Client: How does a minibinder hold on to a site on Ribonuclease 3 where greasy side chains sit among charges of both signs, and polar groups must give up water to meet a partner?

The target is: MSDTLDTGALADIIGCTPDDVALYDLALTHGSTGRADYQRLEFLGDRVLGLVIASELYTRFPTASEGEMSSRLHVLASGATCAAIAQRLDLTALIRFGAQARNDGGRYSDNIAADAIEALIGALYLDKGADTARQFILTHWNEMIDGQQAAPKHPKAALQEWALARKRRPPEYEIVSREGPDHAPRFRVAVSVGKLARAEAEGASKQAAETAAAAALLAELEGMKE

The starting binder is: MIRPGESEEEYRARKERRLRMFYILGRFAGKAIQLIEAGAPEEEVERLLRESFEEVRRVLTPEEYASYRIFLEAILAEKKELIARRR

Folding the sequences together gives this model.
Amino acid sequence: MSDTLDTGALADIIGCTPDDVALYDLALTHGSTGRADYQRLEFLGDRVLGLVIASELYTRFPTASEGEMSSRLHVLASGATCAAIAQRLDLTALIRFGAQARNDGGRYSDNIAADAIEALIGALYLDKGADTARQFILTHWNEMIDGQQAAPKHPKAALQEWALARKRRPPEYEIVSREGPDHAPRFRVAVSVGKLARAEAEGASKQAAETAAAAALLAELEGMKE
Amino acid sequence: MIRPGESEEEYRARKERRLRMFYILGRFAGKAIQLIEAGAPEEEVERLLRESFEEVRRVLTPEEYASYRIFLEAILAEKKELIARRR
């Protein structure tokens, strides 16, 4: 049980040799010790993480709305994501706790793991600069970002993107009919893009019918040559 | 880091499983975000996320899945928060 930071393990985690070891010692000190702790570095690291991820989203998702970018950032920078990455790196093994918190299993706390990796990012930013912090973040977040980018587009979103790419008006949806009992309704919806492209579909809800109609129209449009 | 008694091959396999988990979760997050933007009901988004948890379960060892279950449930809670923010 060492009170001394394992600088070899630290260097392996951050991918470089630390210059100011005291910053990382602070980043890996939990408030239960009664000493200066990681909270101020966590505050800084949270903003550095947000900036780096937002910049990456801007580049990778050039047609995403601000709302979509905000939702993607929320997931990527969440405490749950931070905690999982911190645990993948075995970062919690390096955290110093006061005796009570150690006895209560603080090393296994997701909240503490999340705080520590953000504090580590803050320390890395101050010690090595923005580019090093950016590379650390992208190295460890890249698989989630890649996954988000690879997700199949929802048919309504794909149809809207199809229309915009060709400088056409947005898709328009209309309810053609609504039948059946209230507990098992059947909606029929039409979607059109301009005068020449139209498709219909049914669904158990208005949204399900719209989705099916969008998928049908998109398949028809993508089967056509320009 | 390599664990005591773990071969380098075992370490690489464990690392690859974790990276594949993150990719799967990212992919389903992307689908969920698009469904939310399209106005899908909360229940449809939750069903999608639980399906991704089953895919993750098939990628991880049972011990790894058990240790990540709390994280997976937190991801589900984050999706509910995303839906609430849109409203």

Consultant: It lays its first and third helices against the target's helices and loops. All structures and binding effects here are computed predictions, not laboratory measurements.

Client: What happens with K31F and Q34E in the first helix?

Consultant: That candidate is predicted to bind much more weakly. Binder Lys31 rests on target Pro152, while binder Gln34 hydrogen-bonds to the backbone of target Pro152 and His154. After the swaps there is no reliable placement, and neither can be blamed alone.

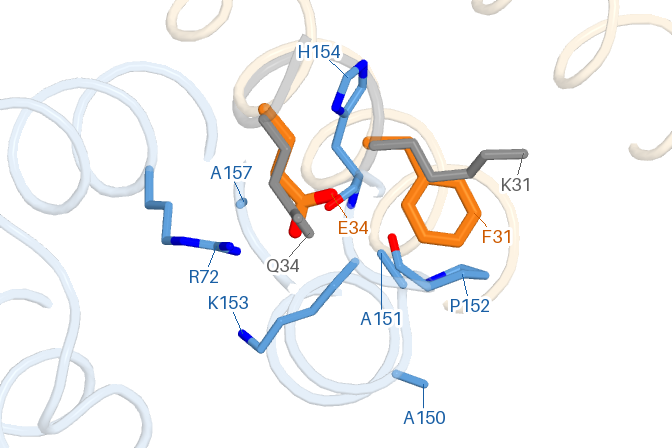
K31F and Q34E overlaid on the earlier pose near target Pro152 and His154, with old side chains gray, new ones orange and target residues blue. Dashes in these pictures mark polar contacts in a single prediction; only those that persist from model to model count as bonds in the text.

Client: And Y23R?

Consultant: It is predicted to bind far more weakly. Binder Tyr23 lies against target Asp146, Gly147 and Ala150, whereas the arginine version finds no convincing fit. A flat ring probably suits those small glycine and alanine residues better than a flexible charge.

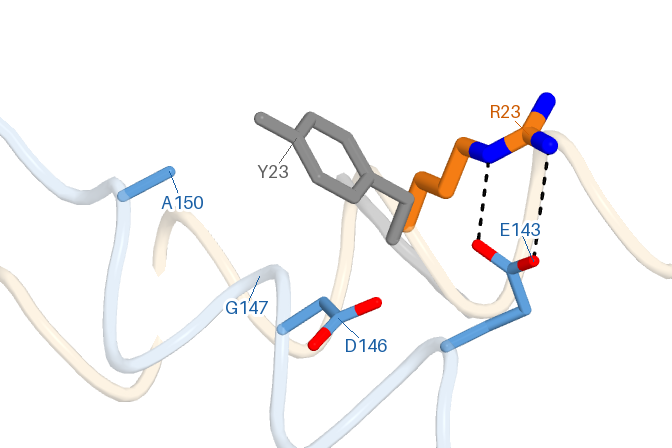
Y23R beside target Asp146, Gly147 and Ala150.

Client: What about Q34F with E78S?

Consultant: Predicted binding is about unchanged, so the start remains the working design. Binder Phe34 loses glutamine's hydrogen bonds but still meets target Lys153 and His154 and adds Glu68, so packing may compensate. On the binder's third helix, Glu78 and Ser78 both merely graze target His74.

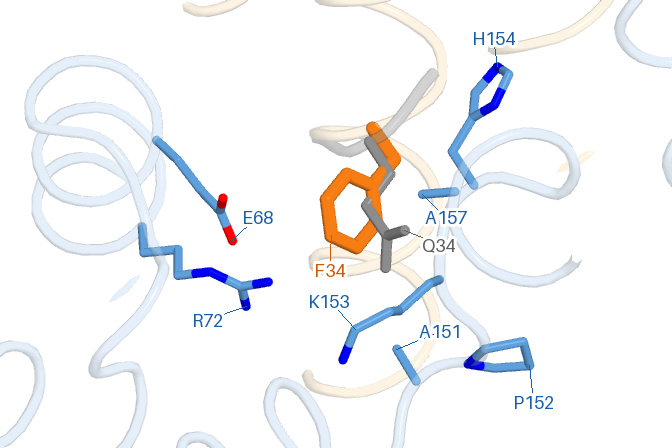
Q34F near target Glu68, Lys153 and His154.

Client: How does R18E fare?

Consultant: It is predicted to bind much more weakly. Binder Arg18, in the first helix, leans on target Arg88. Glutamate looks complementary, yet no dependable complex emerges, and the contacts don't explain why.

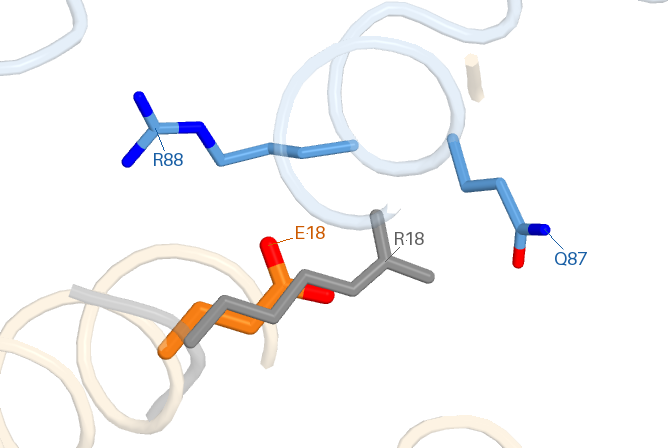
R18E overlaid on the earlier pose, beside target Gln87 and Arg88.

Client: And F22N together with Q34I?

Consultant: This candidate is predicted to bind far more weakly, with no settled placement. Binder Phe22 covers target Ala84, Ile85, Arg88 and Met144, a largely greasy patch ill suited to asparagine. Isoleucine also lacks the amide of binder Gln34, so either swap could be responsible.

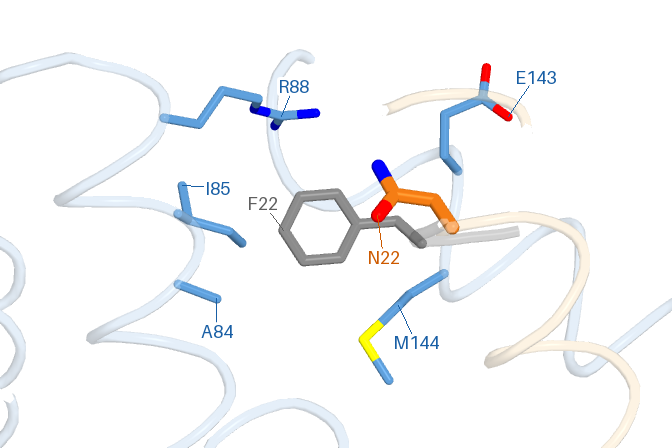
F22N superimposed on the earlier pose, facing target Ala84, Ile85 and Met144.

Client: What does Q34V do alone?

Consultant: The binder is predicted to bind much more weakly and cannot be placed reliably. Short, branched valine presumably offers neither glutamine's hydrogen bonds nor phenylalanine's reach along the target's His154 loop.

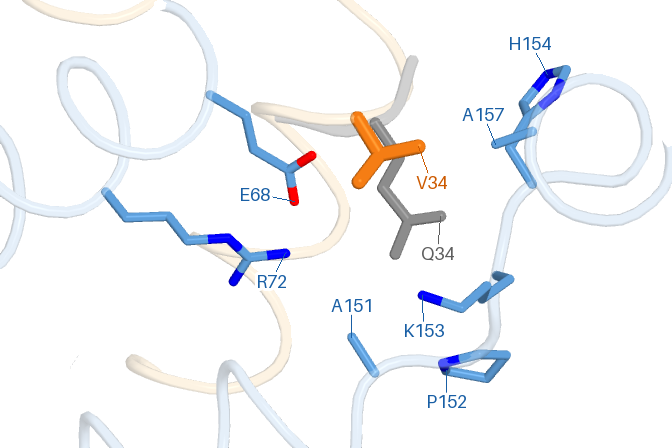
Q34V overlaid on the earlier pose near target Pro152, Lys153 and His154.

Client: What about I70R, in the third helix?

Consultant: It is predicted to bind more tightly and becomes the working design. Binder Ile70 hardly reaches target Asp110, while the longer, positive arginine forms a salt bridge with it, the likely source of the gain.

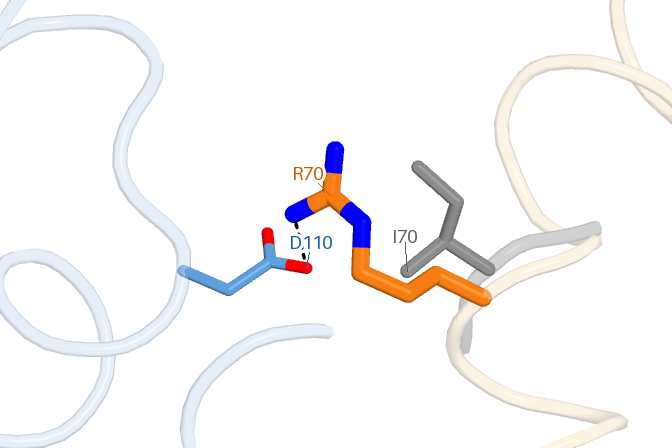
I70R beside target Asp110.

Client: And F22D on that background?

Consultant: That candidate is predicted to bind far more weakly, with no credible docking. Removing the ring probably uncovers target Ile85 and Met144, and burying a carboxylate there would be costly.

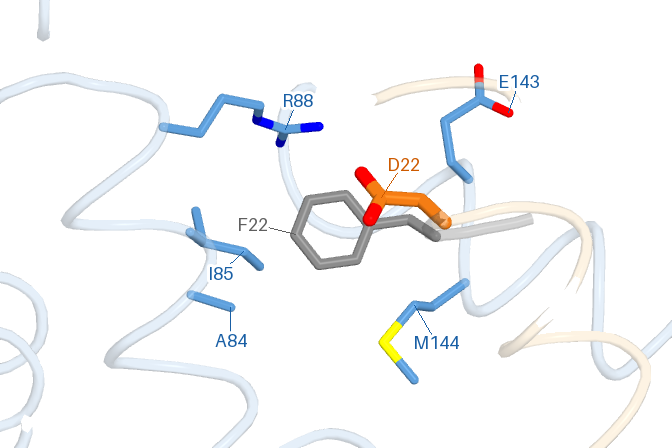
F22D superimposed on the earlier pose near target Ile85, Arg88 and Met144.

Client: What does R18F do?

Consultant: It is predicted to bind more tightly, and is carried forward. Binder Phe18 keeps the contact with target Arg88 and adds Ile85, plausibly extending the greasy cover without a charge of either sign. Elsewhere, binder Arg3 gains a salt bridge to target Asp90, and binder Tyr68 meets target Ala84.

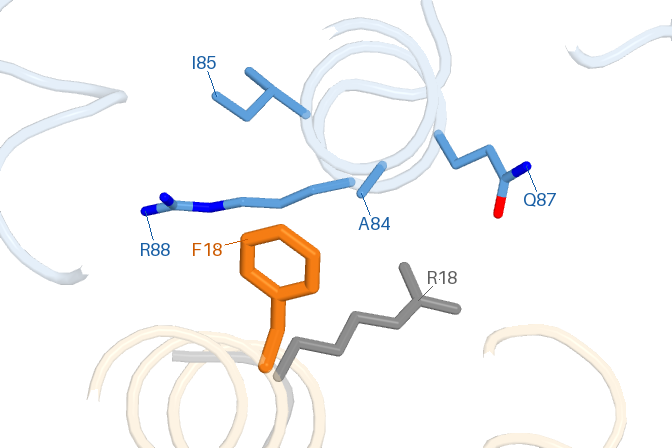
R18F beside target Ala84, Ile85 and Arg88.

Client: How about Y23L?

Consultant: The leucine version is predicted to bind much more weakly. No trustworthy arrangement replaces tyrosine's contacts with target Asp146, Gly147 and Ala150. Taken with Y23R, this suggests that tyrosine's shape matters beyond simple greasiness.

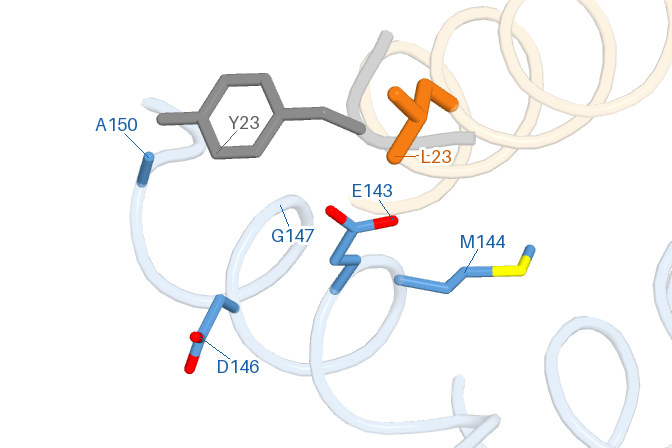
Y23L near target Asp146, Gly147 and Ala150.

Client: And R27T, a turn further along?

Consultant: It is predicted to bind far more weakly, leaving the placement uncertain. Binder Arg27 lies against target Gly147 and Ala151, with a backbone-to-backbone hydrogen bond to that glycine. Threonine has the same backbone atoms, so lost reach or its poorer fit in helices may be the cause.

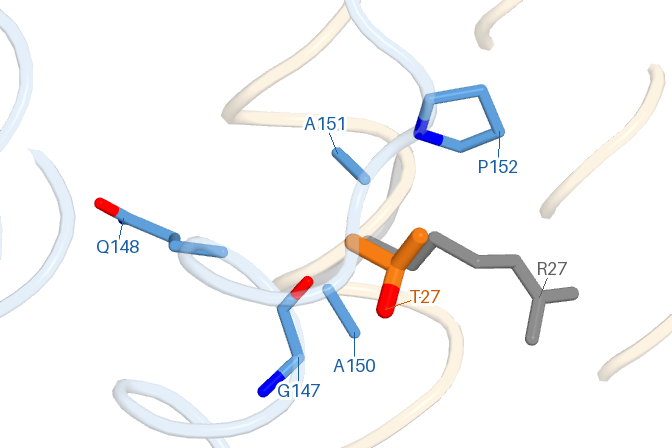
R27T overlaid on the earlier pose beside target Gly147 and Ala151.

Client: What comes of L19E with K31G?

Consultant: The candidate is predicted to bind more tightly, so both swaps stay. Binder Leu19 touches target Arg88 and Glu143; glutamate keeps only the latter, despite their like charges. Binder Gly31 gives up lysine's contact with target Pro152 and just brushes Ala151. Neither local change explains the gain, though binder Ser67 and Tyr68 now engage target Gln87.

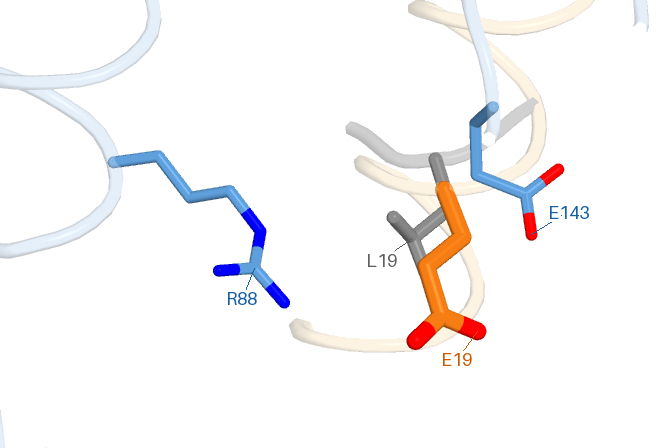
L19E near target Arg88 and Glu143.

Client: And L25M with L82Q?

Consultant: This pair is predicted to bind more tightly and joins the working design. Binder Met25 settles against target Met144, which leucine only skims. Binder Gln82 loses leucine's packing on target Ser71 and has no steady partner in this model. Binder Ala29 and Ile75 also reach target Val75, but the credit cannot be divided between the swaps.

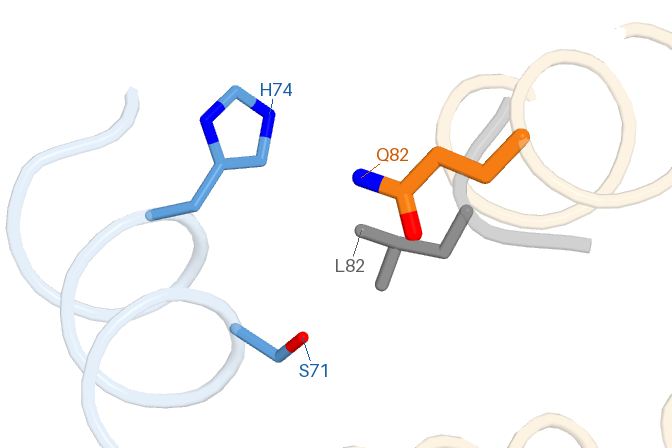
L82Q beside target Ser71 and His74.

Client: What about K79L?

Consultant: It is predicted to bind more tightly, and is kept. On the third helix, binder Lys79 grazes target Ser71 and Val75, and leucine grazes only the valine, so the effect may be indirect. Binder Tyr11 gains a hydrogen bond to target Arg88, while binder Met25 and Ala29 lose their new contacts.

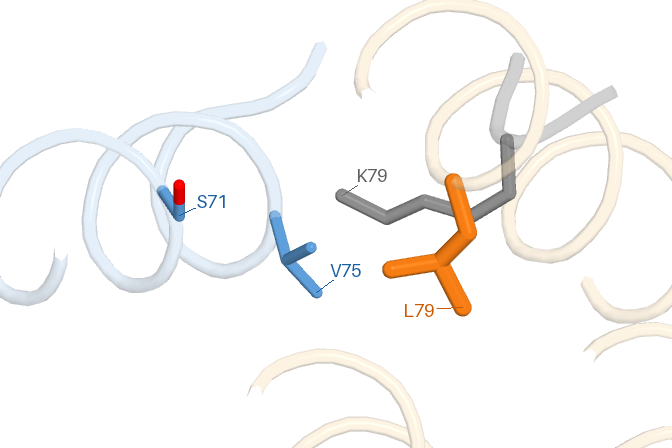
K79L near target Ser71 and Val75.

Client: And F18Y with Y68Q?

Consultant: That candidate is predicted to bind about as tightly, and neither swap is kept. Binder Tyr18 retains target Arg88 but loses Ala84 and Ile85, while binder Gln68 only skims target Ala84 and Gln87, where tyrosine packs. The contacts don't explain why these losses are tolerated.

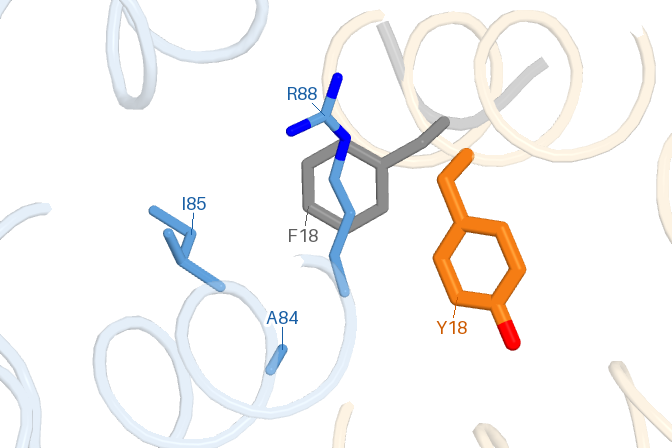
F18Y beside target Ala84, Ile85 and Arg88.

Client: Which design ranks highest overall?

Consultant: The one carrying R18F, L19E, L25M, K31G, I70R, K79L and L82Q, which is predicted to bind much more tightly than the start. In its model, binder Gln82 does hydrogen-bond to target Ser71.

Its sequence is: MIRPGESEEEYRARKERFERMFYIMGRFAGGAIQLIEAGAPEEEVERLLRESFEEVRRVLTPEEYASYRRFLEAILAELKEQIARRR

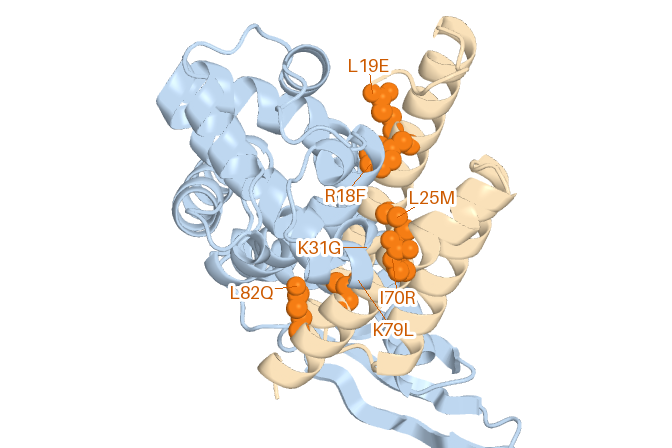
The whole final complex, with the target pale blue, the binder pale orange and side chains that differ from the start as orange spheres.

Client: So what does this target want from a binder?

Consultant: The predictions favor aromatic rings along the binder's first helix: Phe18 and Phe22 over the target's patch around Ile85, and Tyr23 against target Gly147 and Ala150. They favor keeping binder Arg27, and Gln34 at the target's His154 loop, where phenylalanine also appears tolerated. On the third helix, they favor binder Arg70 opposite target Asp110, and leucine over lysine at position 79.

They disfavor acids at binder positions 18 and 22, arginine or leucine at 23, and short, branched side chains at 27 and 34. Charge matching alone is a poor guide: it appears to help at a loosely contacting position, but not where it replaces a side chain already packed against the target.